An arginine, long, flexible and positively charged, sits on a loop of the target, a bacterial HTH arsR-type domain-containing protein. Beside it lie strands bearing aromatic and aliphatic side chains, and helices complete the site. A 70-residue minibinder meets this surface mainly with its first helix, while its second helix reaches the arginine.

The target sequence is: MNKEMATKVFESLASGIRLDVWRLLVKAGLEGRVAGELASELDIAPNTLSFHLKAMLNTGLLSVEQEGRFLRYRANIPLMLDVIAYLTEECCAGHPEACGVMRAESACSPHVLPAQPCCTKE

The starting binder is: SEAARQRILQALLDRGMSLMNQISYVEIRIRKNAPVGDKARDRALRRRLRELMAALGDTQRKIAIVKAMQ

Predicted structure:
Amino acid sequence: MNKEMATKVFESLASGIRLDVWRLLVKAGLEGRVAGELASELDIAPNTLSFHLKAMLNTGLLSVEQEGRFLRYRANIPLMLDVIAYLTEECCAGHPEACGVMRAESACSPHVLPAQPCCTKE
Amino acid sequence: SEAARQRILQALLDRGMSLMNQISYVEIRIRKNAPVGDKARDRALRRRLRELMAALGDTQRKIAIVKAMQ
Repeated sequence: MNKEMATKVFESLASGIRLDVWRLLVKAGLEGRVAGELASELDIAPNTLSFHLKAMLNTGLLSVEQEGRFLRYRANIPLMLDVIAYLTEECCAGHPEACGVMRAESACSPHVLPAQPCCTKE
Repeated sequence: SEAARQRILQALLDRGMSLMNQISYVEIRIRKNAPVGDKARDRALRRRLRELMAALGDTQRKIAIVKAMQ
């Protein structure tokens, strides 16, 4: 993960529709969703949705699998975890215990997202 | 040129993706219309589905031709 990749991820998510797509696919988990299900749930035209899905595929936010005449989309959750790790890399300013307290009090507690190395001393 | 071939191939791949997305949407609409019992809408949706599937088949044949030109 580097600055260029992280920037592309944020640019792709700077859209209400693409955020809604992402959240629906995260909720769908490993099963994912076909495009028709997404278009129906978001109440948007399939051509409009296809434009946004293509953009999200190009940034790697989504994966796609062909199932006969359908395309099934899944959120690339590992990529998002890498972005979070990049953003929080070398955080804490020498206070790794403060990171633990802040996370425990947040909506992103260890119960929601597993613990990860917060800081490196070196 | 290889650059031109790749642009044509990408456009065909994009069209194929759009067609598959539209097919899944029309099939969901058919399924949602079944309990409503609107026969005219069912016929229109199934006609649209046949048109989309024919366009997908045509697009897939063109993709195969372009890939074979390597």

Every structure here, and every gain, loss or unchanged result, is computed rather than measured. Each step alters the template, meaning the best design so far, and is judged against it.

The first step makes the change I28L in the binder's first helix, where isoleucine rests against the target's G36 and E37. Should this change be made, recognition of the target is predicted to continue essentially unaltered. The leucine only grazes G36, E37 and S40, which suggests that close packing here contributes little. The starting design remains the template.

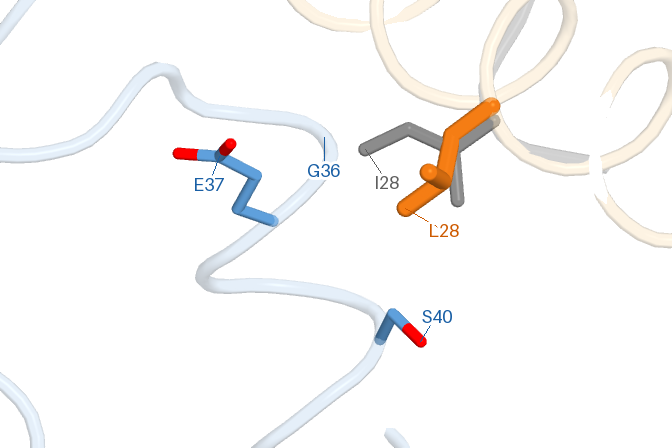
I28L beside target G36, E37 and S40, with the old side chain in gray, the new one in orange and target residues in blue. These views use one predicted model apiece and draw its polar contacts as dashes; the discussion ignores those that don't recur across predictions.

Y25Q replaces a first-helix tyrosine that lies across G36, A39 and P46, in the helical part of the target. Once it is introduced, the design is expected to become a far weaker binder, and it is set aside. No reliable bound arrangement emerges. These target residues offer a compact, largely nonpolar surface, which probably suits a flat ring better than a flexible polar amide.

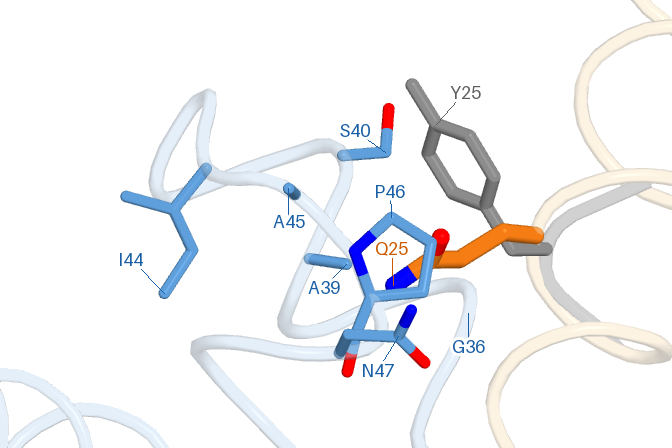
Y25Q laid onto the template's pose, near target G36, A39, S40 and P46.

The next step pairs M20Y with N21K. The binder's M20 lies against target Q66, R69 and L71, while its N21 touches A35 and Y73 and forms hydrogen bonds to S50 and Y73. Provided both changes are present, the binder's modelled hold loosens greatly, and neither is kept. The complex cannot be placed with confidence. A bulky ring may crowd the loop, or lysine may fail to replace the amide's bonds, but the pair does not separate these causes.

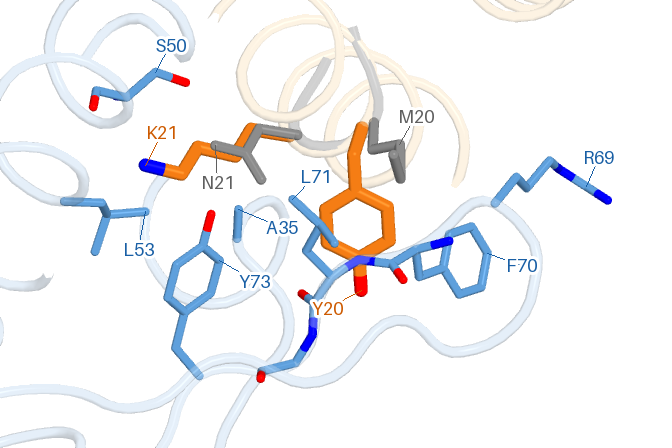
M20Y and N21K laid onto the template's pose, among target A35, S50, R69, L71 and Y73.

D14L and N21G come together. The binder's D14 forms a salt bridge with target K54, and N21 bonds to target S50 and Y73. Should both changes be made, computed recognition deteriorates sharply, so the template stands. There is no dependable pose to inspect. Leucine cannot pair with a charge, and glycine both removes the amide and tends to destabilize a helix; either change could be responsible.

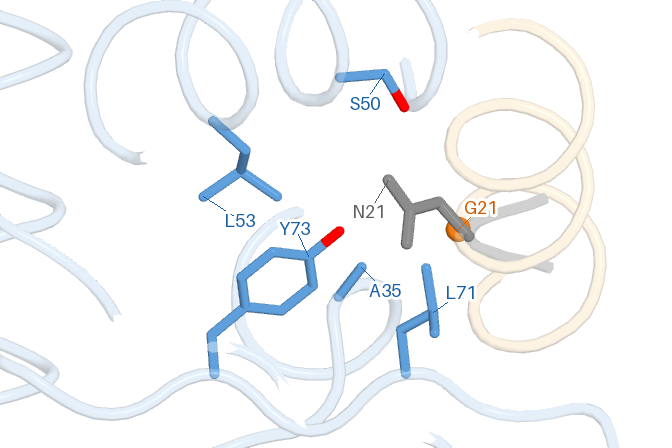
N21G laid onto the template's pose, near target A35, S50, L53, L71 and Y73.

E27Y alters a first-helix glutamate that pairs with the target's loop arginine, R69, and leans on F70. Once the tyrosine is introduced, the design is predicted to bind far more weakly and is dropped. Its placement on the target is uncertain. A ring might in principle stack against either neighbor, but the lost charge or added bulk apparently outweighs any such benefit.

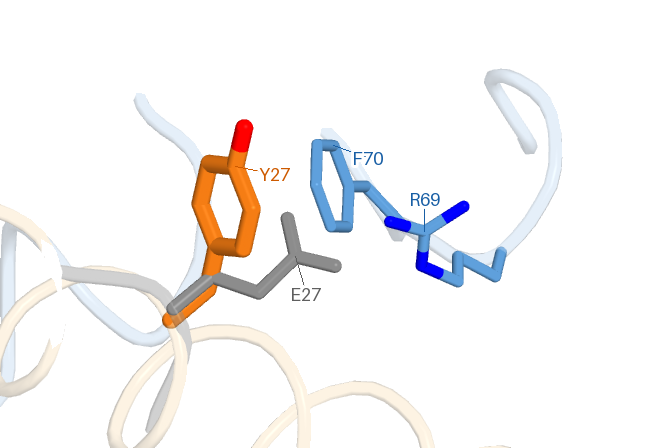
E27Y laid onto the template's pose, beside target R69 and F70.

Q60S shortens a glutamine on the binder's second helix that only brushes target Q66. With serine present, the binder's hold is expected to loosen greatly, and glutamine stays. The variant has no well-defined pose, and so faint an original contact does not explain so large a loss.

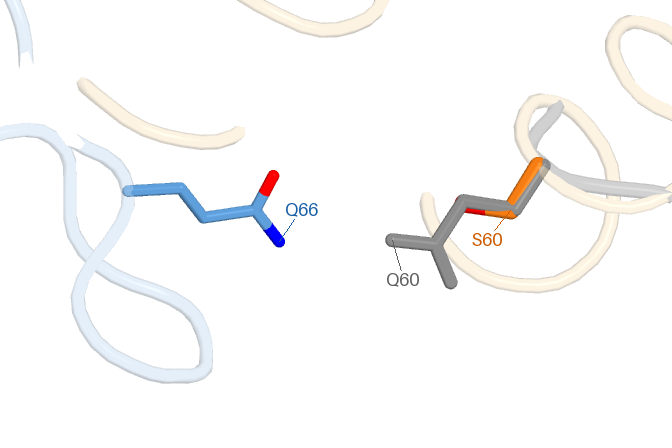
Q60S laid onto the template's pose, near target Q66.

M20V acts on the binder methionine that lies along target Q66, R69 and L71. Should it be made, predicted recognition deteriorates severely, and the template is unchanged. No trustworthy complex results. Valine is short and branches close to the backbone, so it probably cannot cover the surface that methionine reaches; it is also less comfortable in a helix.

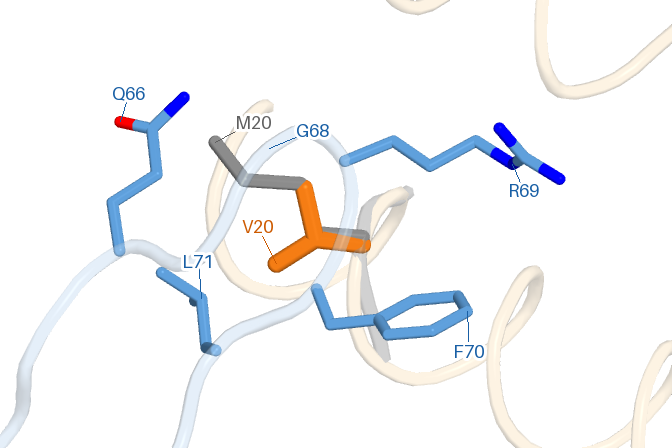
M20V laid onto the template's pose, facing target Q66, G68, R69, F70 and L71.

E27D takes one methylene from the binder glutamate that meets target R69 and F70. Once it is introduced, the design becomes a tighter binder in the prediction, and it serves as the new template. Aspartate keeps both the salt bridge and the contact with F70, so the contacts alone do not explain the gain. A shorter side chain may give up less freedom in holding the same charge in place.

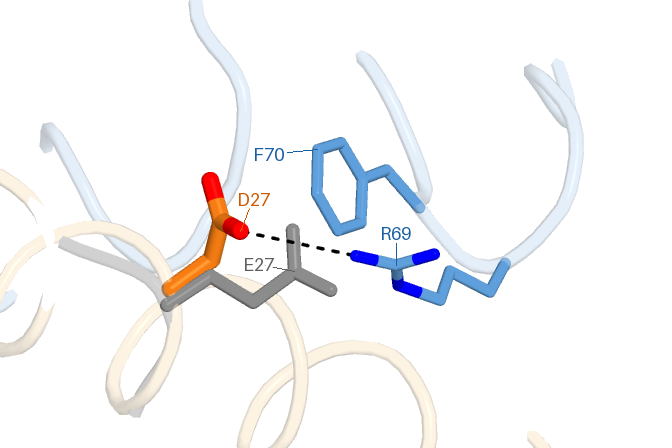
E27D with target R69 and F70.

M53D changes the second-helix methionine that rests against target R69. Provided it is present, the binder's computed hold tightens, and the change is carried forward. D53 still touches the arginine and now forms a salt bridge with it, while the binder's D27 loses its own. The arginine thus exchanges partners, and the gain may reflect a better-placed pairing or a more negative environment around its charge.

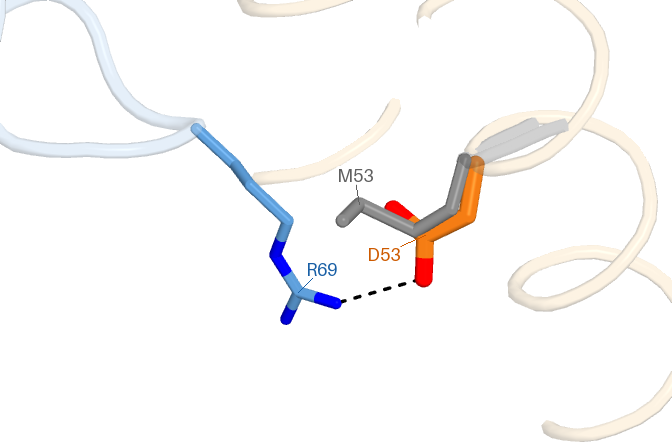
M53D with target R69.

The following step combines I28L and D53E. In this template the binder's I28 touches target G36, and D53 pairs with R69. Should both changes be made, recognition is expected to continue much as before, and neither is adopted. Glutamate preserves the packing and salt bridge with R69, while leucine skims G36, E37 and S40. Position 53 appears to accept an acid of either length.

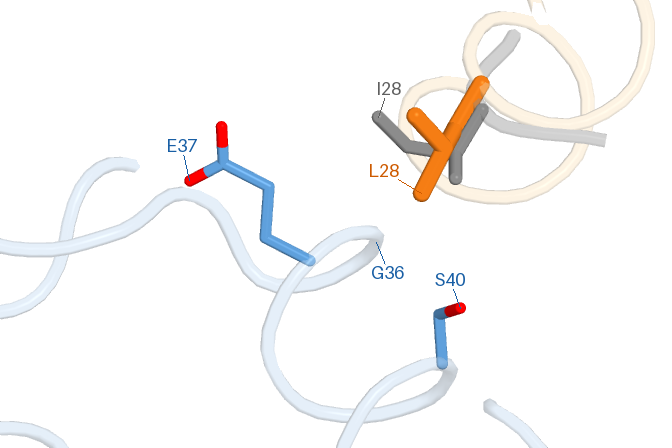
I28L near target G36, E37 and S40.

Y25M exchanges the binder's ring over target G36, A39 and P46 for a flexible nonpolar chain. Once it is introduced, the modelled design becomes a far weaker binder and is discarded. Methionine touches the same residues and reaches A35 and L49 as well, but the binder's Q22 loses its contact with P46 and its hydrogen bond to N47. Touching more residues seems no substitute for the ring's shape.

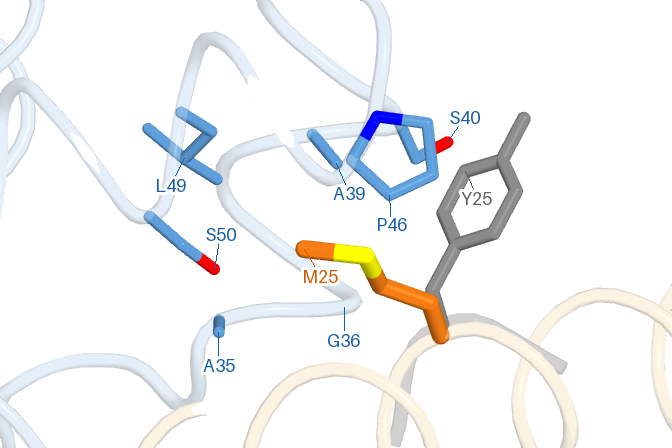
Y25M among target A35, G36, A39, P46 and L49.

Y25S puts a small polar side chain in place of the same tyrosine on target G36, A39 and P46. With this change present, the predicted hold loosens, though less than with methionine, and tyrosine stays. Serine reaches only P46, which the binder's Q22 no longer touches. Leaving the patch uncovered probably costs packing, yet may be less disruptive than filling it with an ill-fitting chain.

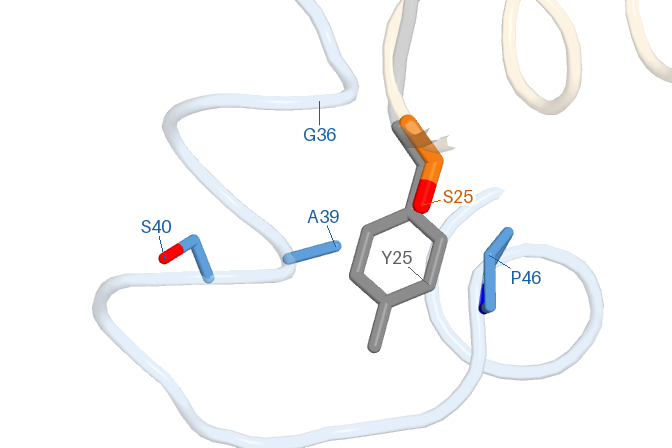
Y25S with target G36, A39, S40 and P46.

S24L enlarges a first-helix serine that sits against target V34 and F70 and forms a hydrogen bond to the backbone of G36. Should it be made, recognition is computed to deteriorate steeply, so serine is retained. No convincing bound pose is found. Leucine cannot make the hydrogen bond and is probably too large for a spot so near the target's main chain.

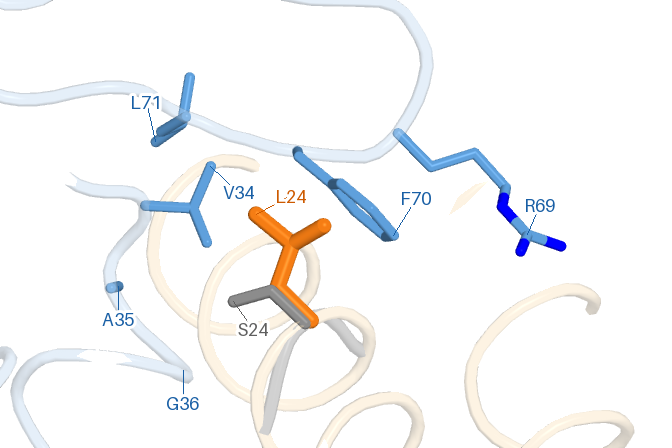
S24L laid onto the template's pose, among target V34, A35, G36 and F70.

D53Y replaces the second-helix aspartate paired with target R69. Once it is introduced, the design is expected to be a weaker binder, and the template keeps its aspartate. Tyrosine still lies against the arginine but offers no salt bridge. Taken with methionine and glutamate at this position, the result suggests that negative charge adds something that packing alone does not.

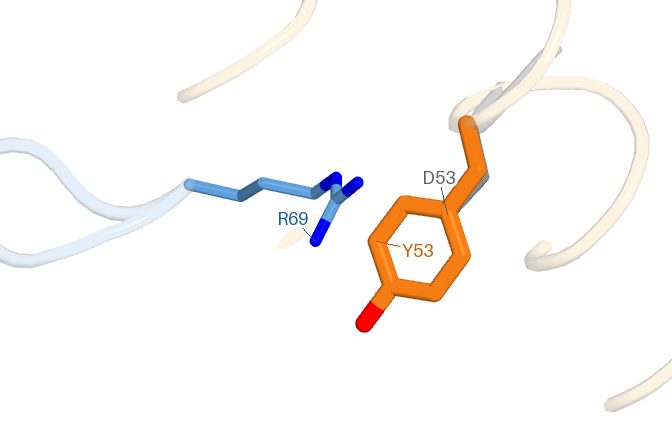
D53Y with target R69.

Y25Q is now applied to the template carrying D27 and D53, whose tyrosine still covers target G36, A39 and P46. Provided glutamine is present, the modelled hold loosens drastically, and the change is rejected. Again the binder has no reliable placement. The altered acids near R69 apparently cannot make up for losing the ring elsewhere in the site.

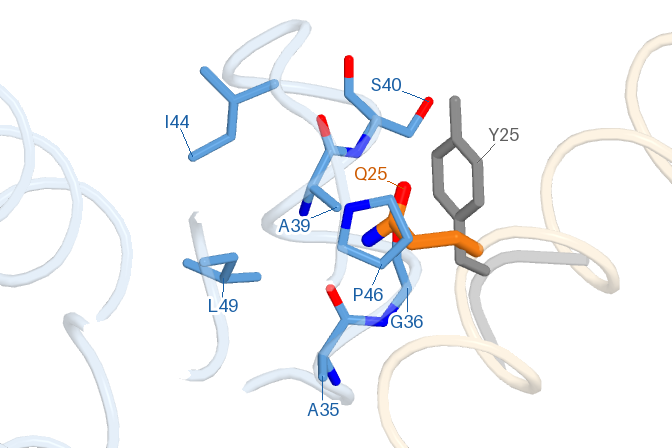
Y25Q laid onto the template's pose, near target A35, G36, A39 and P46.

Q22M changes a first-helix glutamine that touches target P46 and forms a hydrogen bond to N47. Should it be made, predicted recognition continues about the same, and the template stays. Methionine keeps the proline contact without the bond, and the binder's M17 gains contact with target L57. The bond to N47 may be worth little, or the added packing may offset its loss.

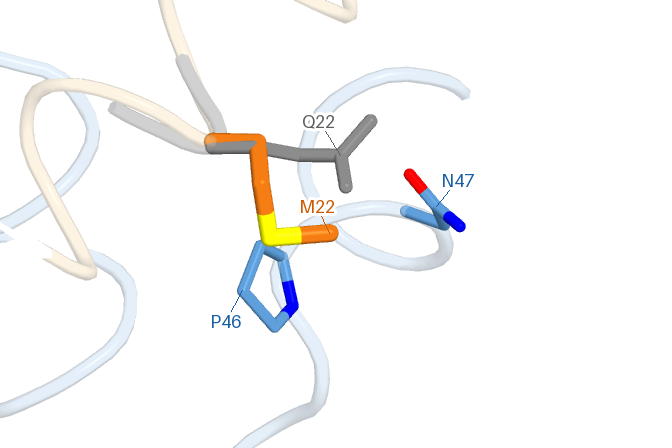
Q22M with target P46 and N47.

N21S shortens the binder asparagine that fits against target A35 and Y73 and bonds to S50 and Y73. Once it is introduced, the design is computed to bind far more weakly and is not pursued. Serine retains only the bond to S50, and the binder's Y25 trades its contact with target G36 for S40. The amide's ability to link a target helix and strand probably matters, in keeping with both earlier pairs that replaced it.

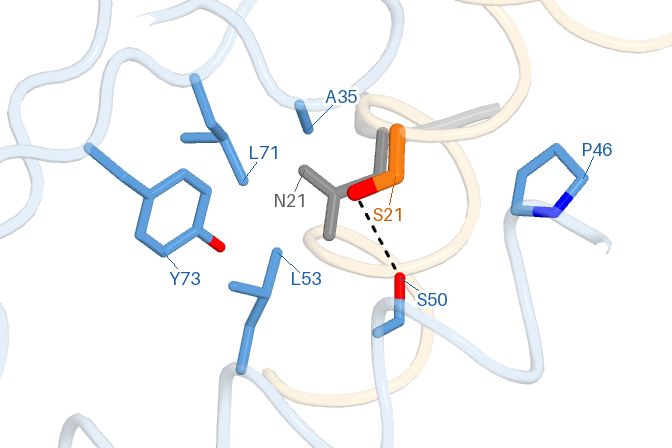
N21S among target A35, S50, L53, L71 and Y73.

Q22T is joined by I28L. The binder's Q22 meets target P46 and N47, and I28 rests on G36. Provided both changes are present, the binder's hold is predicted to tighten, and the pair enters the template. Threonine touches P46 without bonding to N47, leucine lightly brushes G36, E37 and S40, and the binder's M17 now settles against target S50 and K54. A subtle reseating of the helix may account for the gain. Although I28L was neutral on the starting design, Q22T is never tested alone, so the credit belongs to the pair.

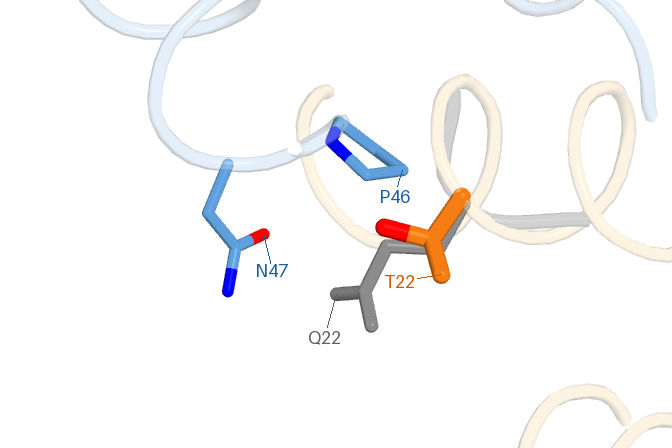
Q22T with target P46 and N47.

S18N modifies a first-helix serine at the edge of contact with target N47 and S50. Should it be made, recognition is expected to continue with little difference, and the template keeps serine. Asparagine is just as loosely engaged with those residues, although the binder's M17 picks up target L53. This position seems to tolerate either small polar side chain.

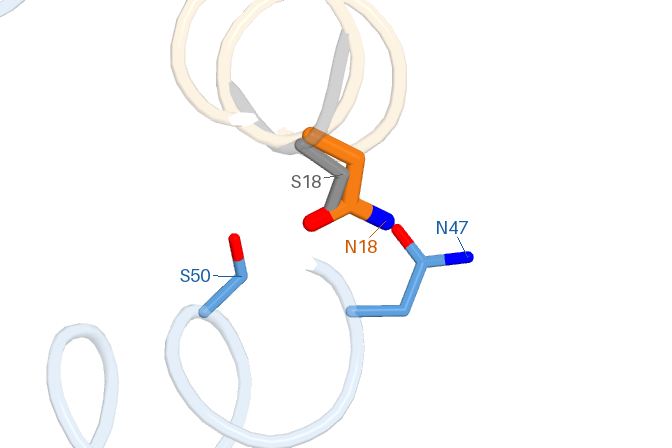
S18N with target N47 and S50.

The best design overall carries Q22T, E27D, I28L and M53D. It is predicted to bind far better than the starting design, and its interface is modelled with confidence.

Its sequence is: SEAARQRILQALLDRGMSLMNTISYVDLRIRKNAPVGDKARDRALRRRLRELDAALGDTQRKIAIVKAMQ

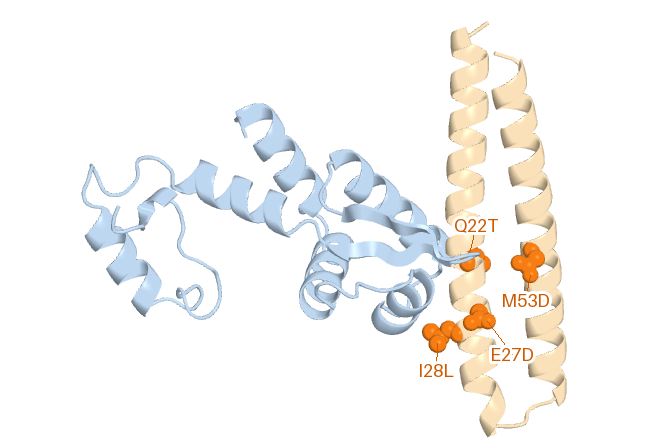
The whole final complex, with the target in pale blue, the binder in pale orange and the side chains that differ from the start as orange spheres.

Against this target, the predictions favor a helix with a closely fitted center. Binder position 20 is best served by a long, flexible methionine along target Q66, R69 and L71, and position 21 by an asparagine that bonds to S50 and Y73. Position 24 favors a small serine against the backbone of G36, and position 25 a tyrosine over G36, A39 and P46. Around the target's R69, the predictions prefer acids: aspartate at binder position 27, and aspartate or probably glutamate at 53.

In the final model, the binder's D14 also pairs with target K54, M17 and I23 add nonpolar packing, and K32 bonds to target S40, though none of these is varied alone. Binder positions 18, 22 and 28 allow more latitude, with threonine at 22 and leucine at 28 favored together. The predictions argue against shortening the side chains at 20 or 21, adding bulk at 24, giving up the ring at 25, or trading either acid near R69 for tyrosine. They also favor keeping the binder's Q60, since a residue with little visible contact is not necessarily safe to replace.